Biochemist: The target is a PABS domain-containing protein: MSNEIVHPTIKDGWFREISNMWPGQAMTLKVEKVLHHEKSKYQDVLIFKSTDYGNVLVLDNVIQATERDEFSYQEMITHLAMNSHPNPKKVLVIGGGDGGVLREVVKHDCVEEAILCDIDEAVIRLSKQFLPHMSVGFDHPKSKTHVGDGFKFLDDYKNTFDVIITDSSDPEGPAESLFQKPYFQLLHDALREGGVITTQAENQWLHLPLITQLKKDCKEIFPVAEYAYTTIPTYPSGQIGFMVCCKDANRNVRVPLRSWTPEEEEQKCRYYNAEIHKASFILPTFAKKALE

The starting minibinder is: SEQTEEALEIFREMLRIIRREYDGHPDRKKASDAILMLQFVIEKLENKEVRHHQILGFAMFYLTKFLRGIAQSDEMREALDRYDEVDR

Folding the sequences together gives this model.
């Protein structure tokens, strides 16, 4: 290739995920070809074809998804909440413009409407072009897409959604509780009675003090808030956690209220099952001490 | 980006305004909270390694709504209006 596009994260043919959020380590993936690079109104968007992980979506120098392992994250962040609700009909996805979460939401037959709200049209557009197995959910007849600020959208909707799925807060700095509690209050108020959320909640190996504060803040707003995790090889330290919160104080989010038959589960999911749903809340000793 | 730099400069302006207004502000607790929120947003915008654009987007949304609720001057309201234009 006589005319390669160079990106600051790519050196000597390797993408390197270097950040102060995970000091002393860097996920690296070998790059076959840069497929697209664009600075959207909101962020740097890089898509590259890796030699062994398929196409990779990178936002502001951080891996969001690879075709090889994205199903772990998308399935777990979605189904932990969906199967903790007895009959989720109206679902909101904030962010997730690659379409992975939306794809998983619409696997549930009870869903009547699934709305995705992402502020950055470039992520949606480029994911449809370069990540078709993730973006397939956009074509589902129950799916609706709103390009815009999800929090301005959400502020107009009270007691509306059965399940809301969103990215976690960034709990760094002395001011995080000034934003974190209002953030979860907004999500809480948008939920119907018995409503459930999932949000990305960091990595217990890397950011345990932040998760502890997050759980404390969530429990001030939601009577139920539980930390779970999934393995995902291309995220820092090979895993990512979720906070699963519910408005119903009697809800046990650790045990699925709904499940597919084993045959349906195997056909619909590659990572999630009812047993791993339960197991994902079982923490190693160091995290258990900090979070329980 | 140029839009991020424009937003950052407007937030810096808002911080200067609220600090100037602090001693005479009718609700010093909220003015103090606004200063902390502005410092947080400015720091995150200056540090370009921030992930999770949704939460930074929420922070900016919430902060501008908060500031508009406690604005004491047309100078602050004009800065907020200019931010709304950049945010579009």
């Amino acid at each position: 290739m006589s005319n390669e596009i160079v990106h600051p994260t790519i050196k000597d043919g390797w993408f390197r995920e270097i950040s102060n959020m995970w000091p002393g380590q860097a996920m690296t993936l070998k790059v076959e070809k840069v497929l697209h690079h664009e600075k959207s109104k909101y962020q740097d968007v890089l898509i590259f074809k890796s030699t062994d992980y398929g196409n990779v979506l990178v936002l502001d120098n951080v891996i969001q998804a690879t075709e090889r392992d994205e199903f772990s994250y998308q399935e777990m962040i979605t189904h932990l909440a969906m199967n903790s609700h007895p009959n989720p009909k109206k679902v909101l996805v904030i962010g997730g413009g690659d379409g992975g979460v939306l794809r998983e939401v619409v696997k549930h037959d009870c869903v009547e409407e699934a709305i995705l709200c992402d502020i950055d049209e470039a992520v949606i557009r480029l994911s449809k072009q370069f990540l078709p197995h993730m973006s397939v959910g956009f074509d589902h007849p129950k799916s609706k897409t709103h390009v815009g600020d999800g929090f301005k959208f959400l502020d107009d909707y009270k007691n509306t959604f059965d399940v809301i799925i969103t990215d976690s807060s960034d709990p760094e700095g002395p001011a995080e509780s000034l934003f974190q509690k209002p953030y979860f209050q907004l999500l809480h108020d948008a939920l119907r009675e018995g409503g459930v959320i999932t949000t990305q909640a960091e990595n217990q190996w890397l950011h345990l003090p932040l998760i502890t504060q997050l759980k404390k803040d969530c429990k001030e707003i939601f009577p139920v808030a539980e930390y779970a995790y999934t393995t995902i090889p291309t995220y820092p330290s090979g895993q990512i956690g979720f906070m699963v919160c519910c408005k119903d104080a009697n809800r046990n989010v650790r045990v699925p209220l709904r499940s597919w038959t084993p045959e349906e589960e195997e056909q619909k999911c590659r990572y999630y099952n009812a047993e791993i749903h339960k197991a994902s809340f079982i923490l190693p000793t160091f995290a258990k001490k900090a979070l329980e | 980006s140029e839009q991020t730099e424009e937003a950052l400069e407007i937030f810096r302006e808002m911080l200067r305004i609220i600090r100037r207004e602090y001693d005479g502000h009718p609700d010093r607790k909220k003015a103090s909270d606004a200063i902390l929120m502005l410092q947080f947003v400015i720091e995150k915008l200056e540090n370009k390694e921030v992930r999770h654009h949704q939460i930074l987007g929420f922070a900016m949304f919430y902060l501008t709504k908060f500031l508009r609720g406690i604005a004491q001057s047309d100078e602050m309201r004009e800065a907020l209006d200019r931010y709304d234009e950049v945010d579009r």

All the structures and outcomes we discuss are computational predictions, not measurements.

Do the binder mutations F58Y, F61E and L63G bring stronger predicted binding than our template, the starting design?

Structural biologist: No, predicted binding weakens greatly, and the candidate cannot be placed reliably. In the template's third helix, F58 nestles among target F151, F179, P182, Y183 and L186, F61 lies against target K152 and D155, and L63 grazes target F179. A buried hydroxyl, an acid near target D155 or a helix-loosening glycine could each be responsible.

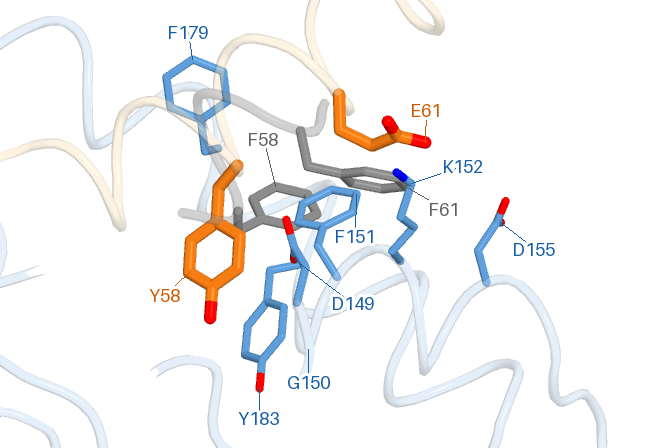
F58Y and F61E near target F151, K152, D155 and Y183, with old side chains gray, new ones orange and target residues blue. Dashes in these pictures mark polar contacts in a single prediction; the description keeps to bonds found in a majority of the models.

Biochemist: What do M37W and R51I do to predicted affinity?

Structural biologist: They reduce it sharply, leaving no dependable model of the complex. Binder M37, in helix 2, normally rests on target L178 and F179, while binder R51 reaches from a loop to target W22 and V62. Tryptophan may be too bulky, or isoleucine too short.

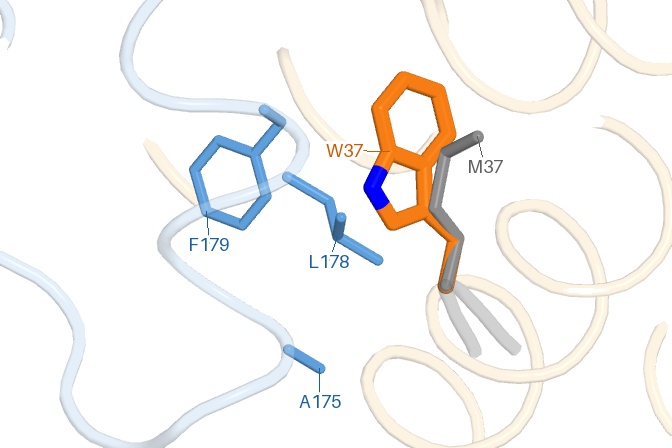
M37W beside target A175, L178 and F179.

Biochemist: True or false: Q3S with Y62G weakens modelled binding.

Structural biologist: True, and severely, with no convincing bound arrangement. The template's Q3, in helix 1, touches target K41, and its Y62, in helix 3, covers target F179 and P182. Glycine removes that ring and favors helices poorly, a plausible cause, though Q3S may contribute.

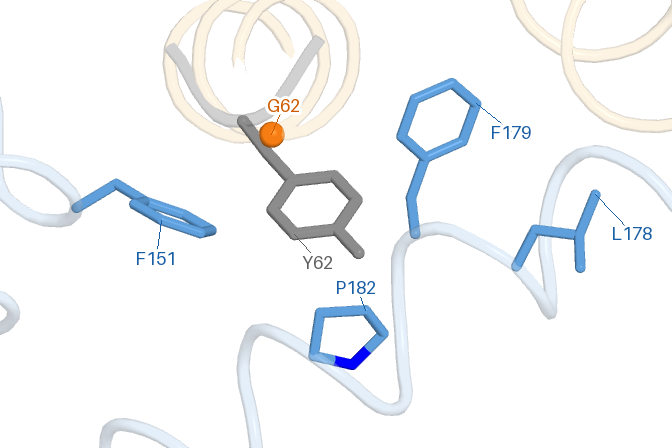
Y62G with target F151, L178, F179 and P182.

Biochemist: Would F58Y with L63Y be a gain or a loss for predicted binding?

Structural biologist: A large loss, and the binder's placement becomes uncertain. Tyrosine at binder position 58 brings a hydroxyl into a mostly nonpolar pocket, while position 63 gains bulk where leucine only skims target F179. Both candidates containing F58Y fare badly, but neither isolates it.

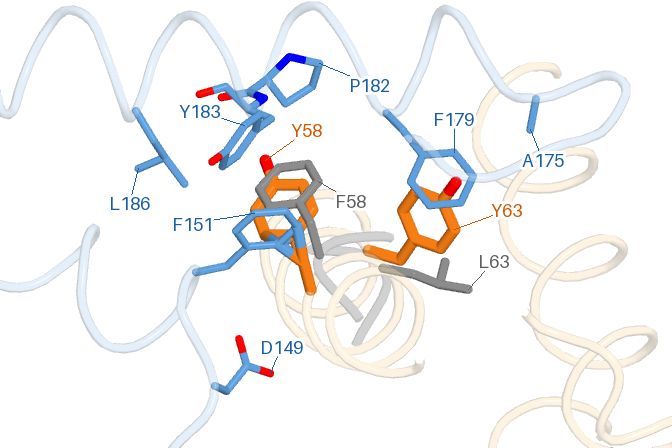
F58Y and L63Y near target F151, F179, Y183 and L186.

Biochemist: Do Q3Y, M37Q and R51Y strengthen computed binding?

Structural biologist: No, it is predicted to be far weaker, with no trustworthy pose to inspect. The original side chains meet the target at K41, at L178 and F179, and at W22 and V62, respectively. Polar glutamine may suit the greasy L178 and F179 less than methionine does, but the tyrosines could also matter.

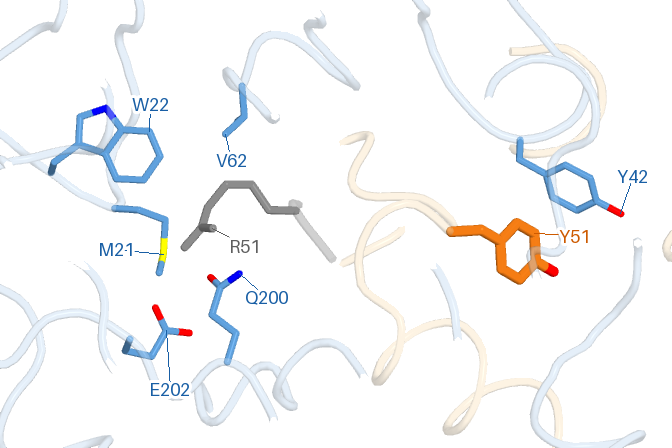
R51Y, laid onto the earlier design's pose, near target W22, V62 and E202.

Biochemist: How do M37L, V50Y and H52T affect expected affinity?

Structural biologist: They lower it. Binder L37 keeps target L178 but loses F179, perhaps because leucine has less reach. In the binder's loop, Y50 only brushes target D60, as valine does, and T52 gives up histidine's faint contacts with target D167, S168, Q200 and E202. A new contact from binder I55 to target F179 apparently cannot compensate.

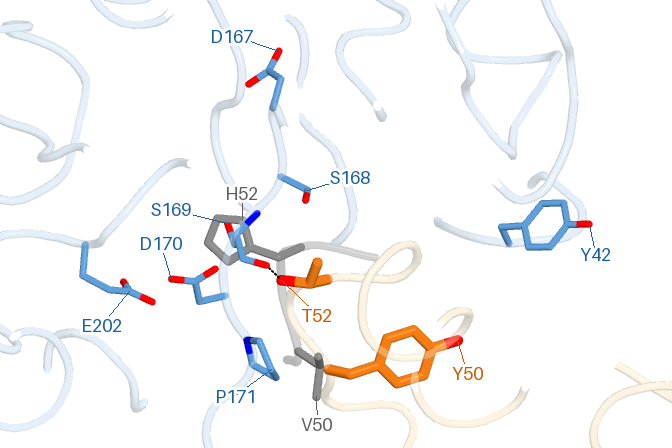
H52T and V50Y with target Y42, D167, S168 and E202.

Biochemist: True or false: F40G with A59Q makes a weaker binder in the predictions.

Structural biologist: False, predicted binding strengthens, and this candidate becomes the template. Binder F40 lies on target A175 and F179, whereas G40 hardly reaches A175. Binder Q59 keeps alanine's contact with target F179 and adds a hydrogen bond to target E176. Binder K44 also gains a salt bridge to target E176, and binder Q54 a hydrogen bond to target D118. Removing the ring may make room for glutamine, but the credit belongs to the pair.

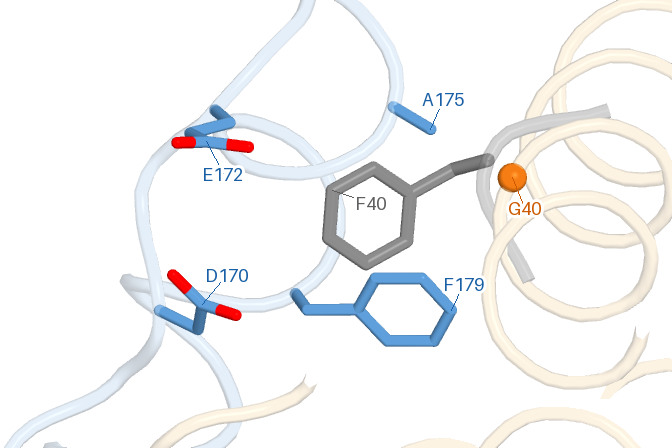
F40G beside target E172, A175 and F179.

Biochemist: On that template, would E49S with F58V be a predicted gain or loss?

Structural biologist: A heavy loss. Binder position 49 has no stable target contact either way. Binder V58 still touches target F151 and Y183 but lets go of F179, P182 and L186, suggesting that valine underfills the pocket. The template's salt bridge from R51 to target E202 also disappears.

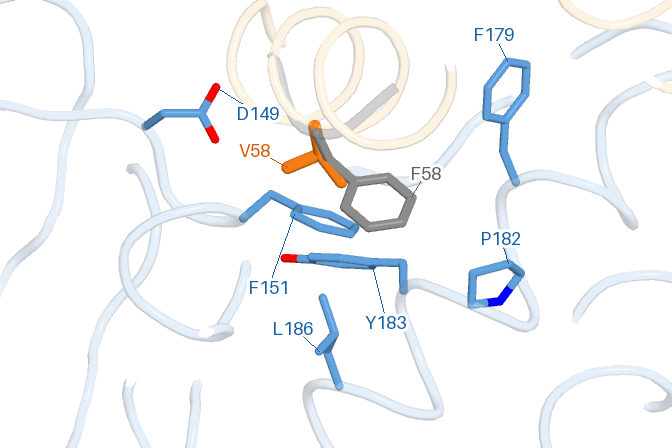
F58V among target F151, F179, P182, Y183 and L186.

Biochemist: Do S1V, D33E and K48G give tighter modelled binding than the template?

Structural biologist: No, modelled binding is much weaker, and no reliable complex emerges. Binder S1 and K48 merely graze target K41 and D60, respectively, and binder D33 leans on target L178. These modest contacts don't explain so large a drop.

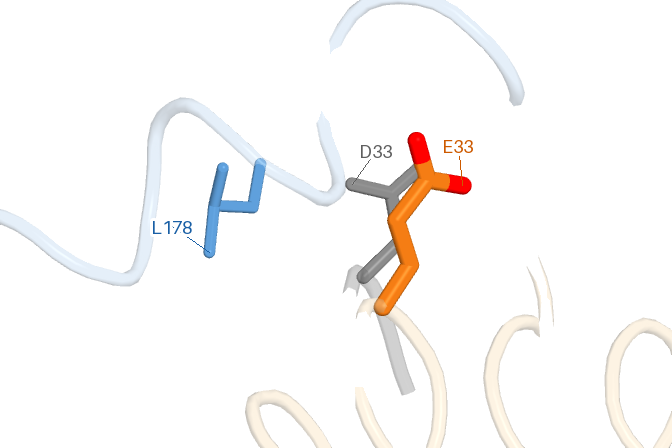
D33E next to target L178.

Biochemist: What happens to predicted affinity with V41F, Q59V and D87E?

Structural biologist: It falls. Binder F41 loses valine's light touch on target F179. Binder V59 stays on target F179, but its side chain cannot hydrogen-bond to E176, and its branched shape suits helices poorly. In helix 4, binder E87 preserves the salt bridge to target K152 but approaches target D149, which may repel it.

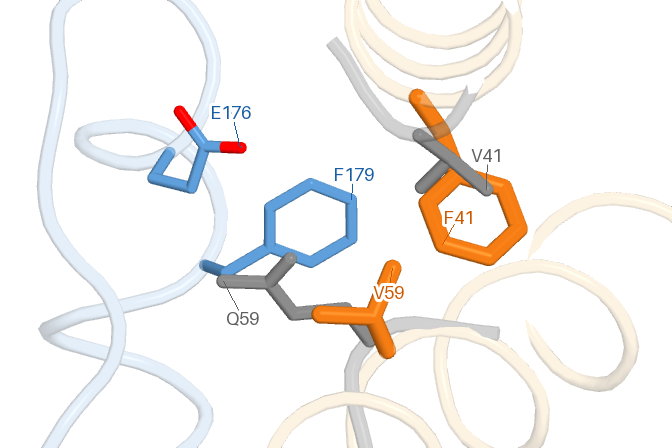
Q59V and V41F with target E176 and F179.

Biochemist: True or false: E49A with Q59M weakens computed binding.

Structural biologist: False, it barely shifts in the prediction, and the template stays. Binder position 49 still lacks a lasting contact, and M59 retains target F179 without the hydrogen bond to E176. Binder R51 loses its bridge to target E202, and binder H53 its hydrogen bonds to target D60 and the Y42 backbone, while binder I55 gains target D170. Those polar links may be dispensable, or new packing may offset them.

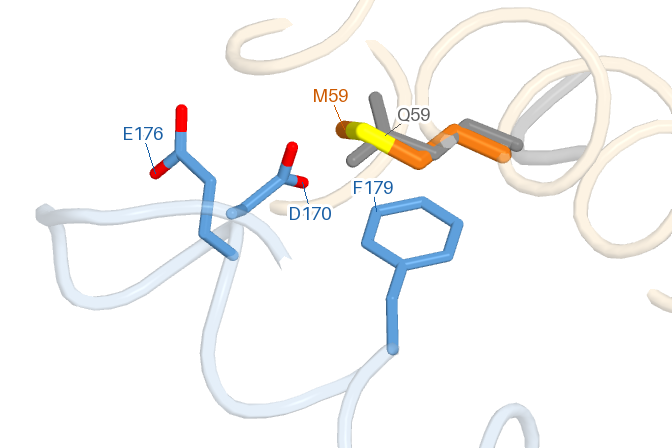
Q59M near target D170, E176 and F179.

Biochemist: Would Q3D, D33W and R51L help or hurt expected binding?

Structural biologist: They hurt it. Binder D3 turns a glancing contact with target K41 into a salt bridge, and binder W33 rests on target L178 as aspartate does. Binder L51 trades the bridge to target E202 for contact with V62. The cause is unclear, but a new salt bridge evidently doesn't guarantee a better candidate.

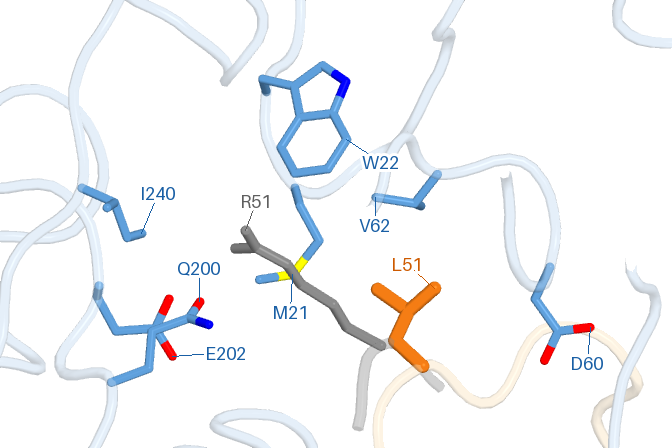
R51L with target W22, V62 and E202.

Biochemist: Do Q3R, M37F and E49Q improve predicted binding?

Structural biologist: No, it is predicted to drop steeply. Binder R3 puts a positive charge near target K41, where glutamine is neutral. Binder F37 keeps target L178 and F179, and binder Q49 remains unengaged. Repulsion could contribute, as could a rigid ring fitting less well than flexible methionine.

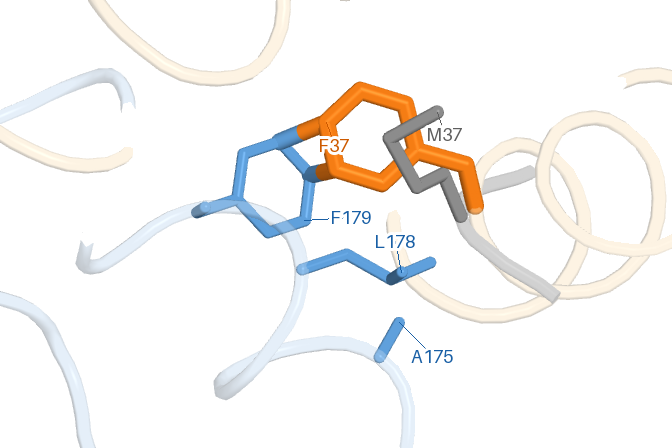
M37F beside target A175, L178 and F179.

Biochemist: What do M37A, F58Q and F61N do to modelled affinity?

Structural biologist: They cut it drastically, and the binder finds no convincing position. These mutations shrink the side chain on target L178 and F179, put an amide in the pocket around target F151 and Y183, and remove the ring along target K152 and D155. Losing so much nonpolar surface probably undermines the interface.

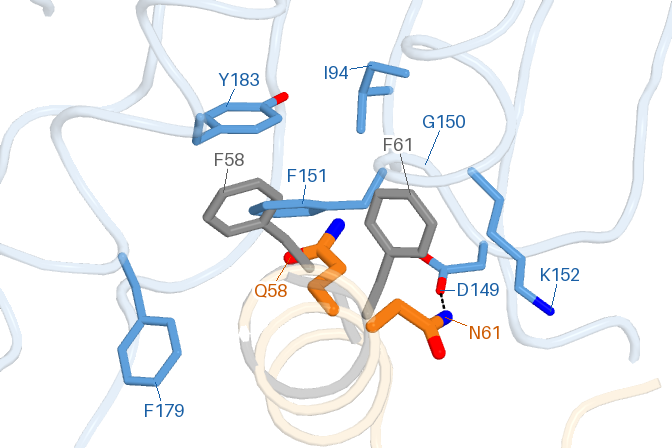
F58Q and F61N near target F151, K152, F179 and Y183.

Biochemist: True or false: D33E, F61Y and K65E weaken predicted binding.

Structural biologist: True, by a wide margin. Binder E33 still meets target L178, while binder Y61 keeps target K152 but exchanges D155 for F151. Reversing the charge at binder position 65 removes its salt bridge to target D155, a likely cost. However, both candidates containing D33E do very poorly, so it remains a suspect.

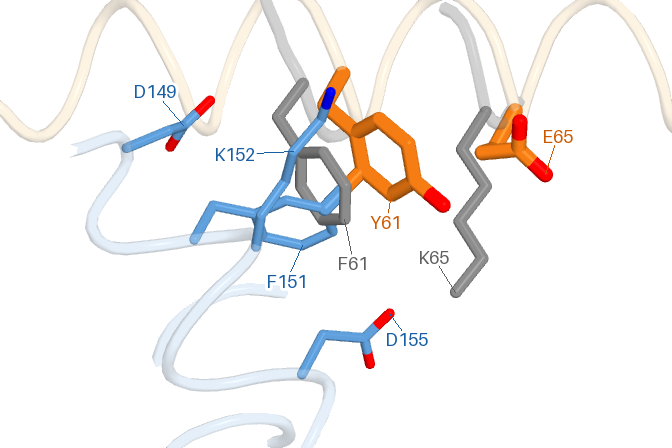
F61Y and K65E with target F151, K152 and D155.

Biochemist: Would V50D, H53Y and Y62M be a gain or a loss for computed binding?

Structural biologist: A loss. Binder D50, like valine, only skims target D60. Binder Y53 touches target Y42 and I119, giving up histidine's hydrogen bonds and its contact with target Q43. Binder M62 holds target F179 but loses P182, so a ring may span that surface better, though its effect isn't isolated.

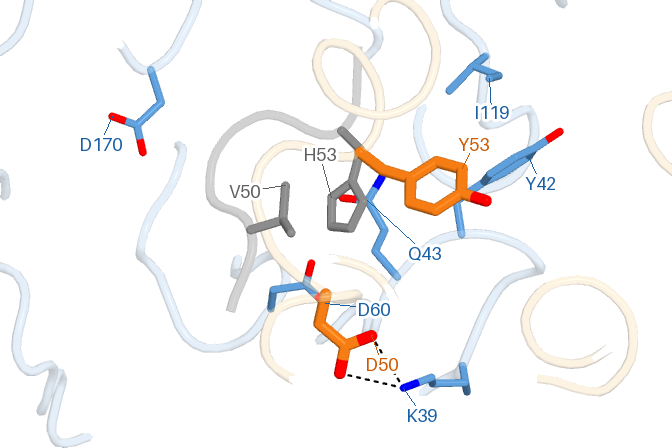
H53Y and V50D near target Y42, Q43, D60 and I119.

Biochemist: Do E43R, H53F and I55M bring stronger predicted binding than the template?

Structural biologist: Yes, predicted binding strengthens, and all three are kept. The pose shifts. Binder M55 settles on target Y42, whereas isoleucine lies against target D167, S168, S169 and Y183. Binder F53 loses histidine's contacts, and position 43 has no steady partner before or after. Binder Q54 leaves target G95 and D118, and binder R51 leaves target E202 for Y42 and K39, despite the lysine's like charge. The loop's new seating may explain the gain, but no single mutation can claim it.

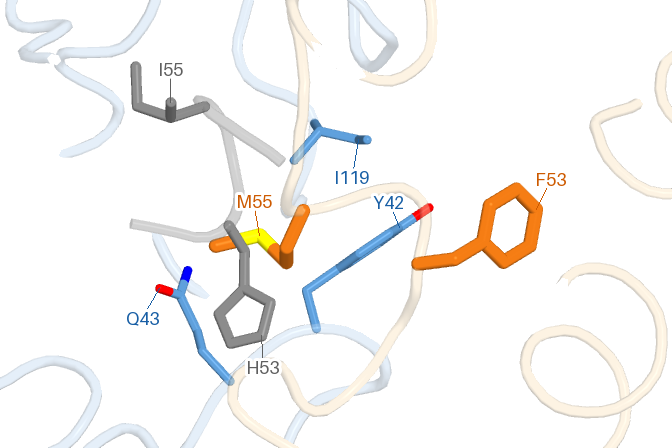
I55M and H53F, with the old binder laid onto the new pose, near target Y42, Q43 and I119.

Biochemist: Which candidate is best overall?

Structural biologist: That one, which carries F40G, E43R, H53F, I55M and A59Q. Its interface is confidently modelled, and its predicted binding is far better than the starting design's.

Its sequence is: SEQTEEALEIFREMLRIIRREYDGHPDRKKASDAILMLQGVIRKLENKEVRHFQMLGFQMFYLTKFLRGIAQSDEMREALDRYDEVDR

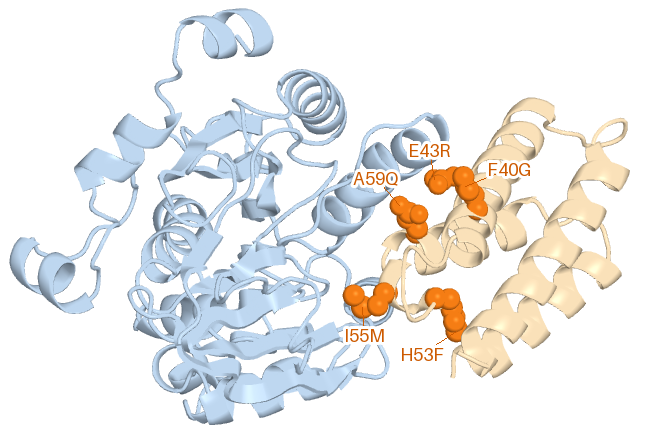
The whole final complex, with the target pale blue, the binder pale orange and side chains that differ from the start as orange spheres.

Biochemist: So what does this target want from a binder?

Structural biologist: The predictions favor close nonpolar packing around target F179. On the binder, that means phenylalanine at 58 to fill the pocket, tyrosine at 62 across target F179 and P182, and flexible methionine at 37 on target L178 and F179, with binder D33 and L36 also against L178. At the rim, they favor binder F61 along target K152 and D155, flanked by complementary charges: binder K65 for target D155, and binder D87 for target K152.

They also favor binder glycine at 40 together with a long side chain, glutamine or methionine, at 59. The combination of binder R43, F53 and M55 does well too, with loop positions 51, 52, 54 and 55 gathered around target Y42.

The predictions argue against shrinking binder position 58 or making it polar, replacing M37, stripping the rings from 61 or 62, and reversing the charge at 65. Since every candidate combines mutations, these preferences are inferences about individual positions.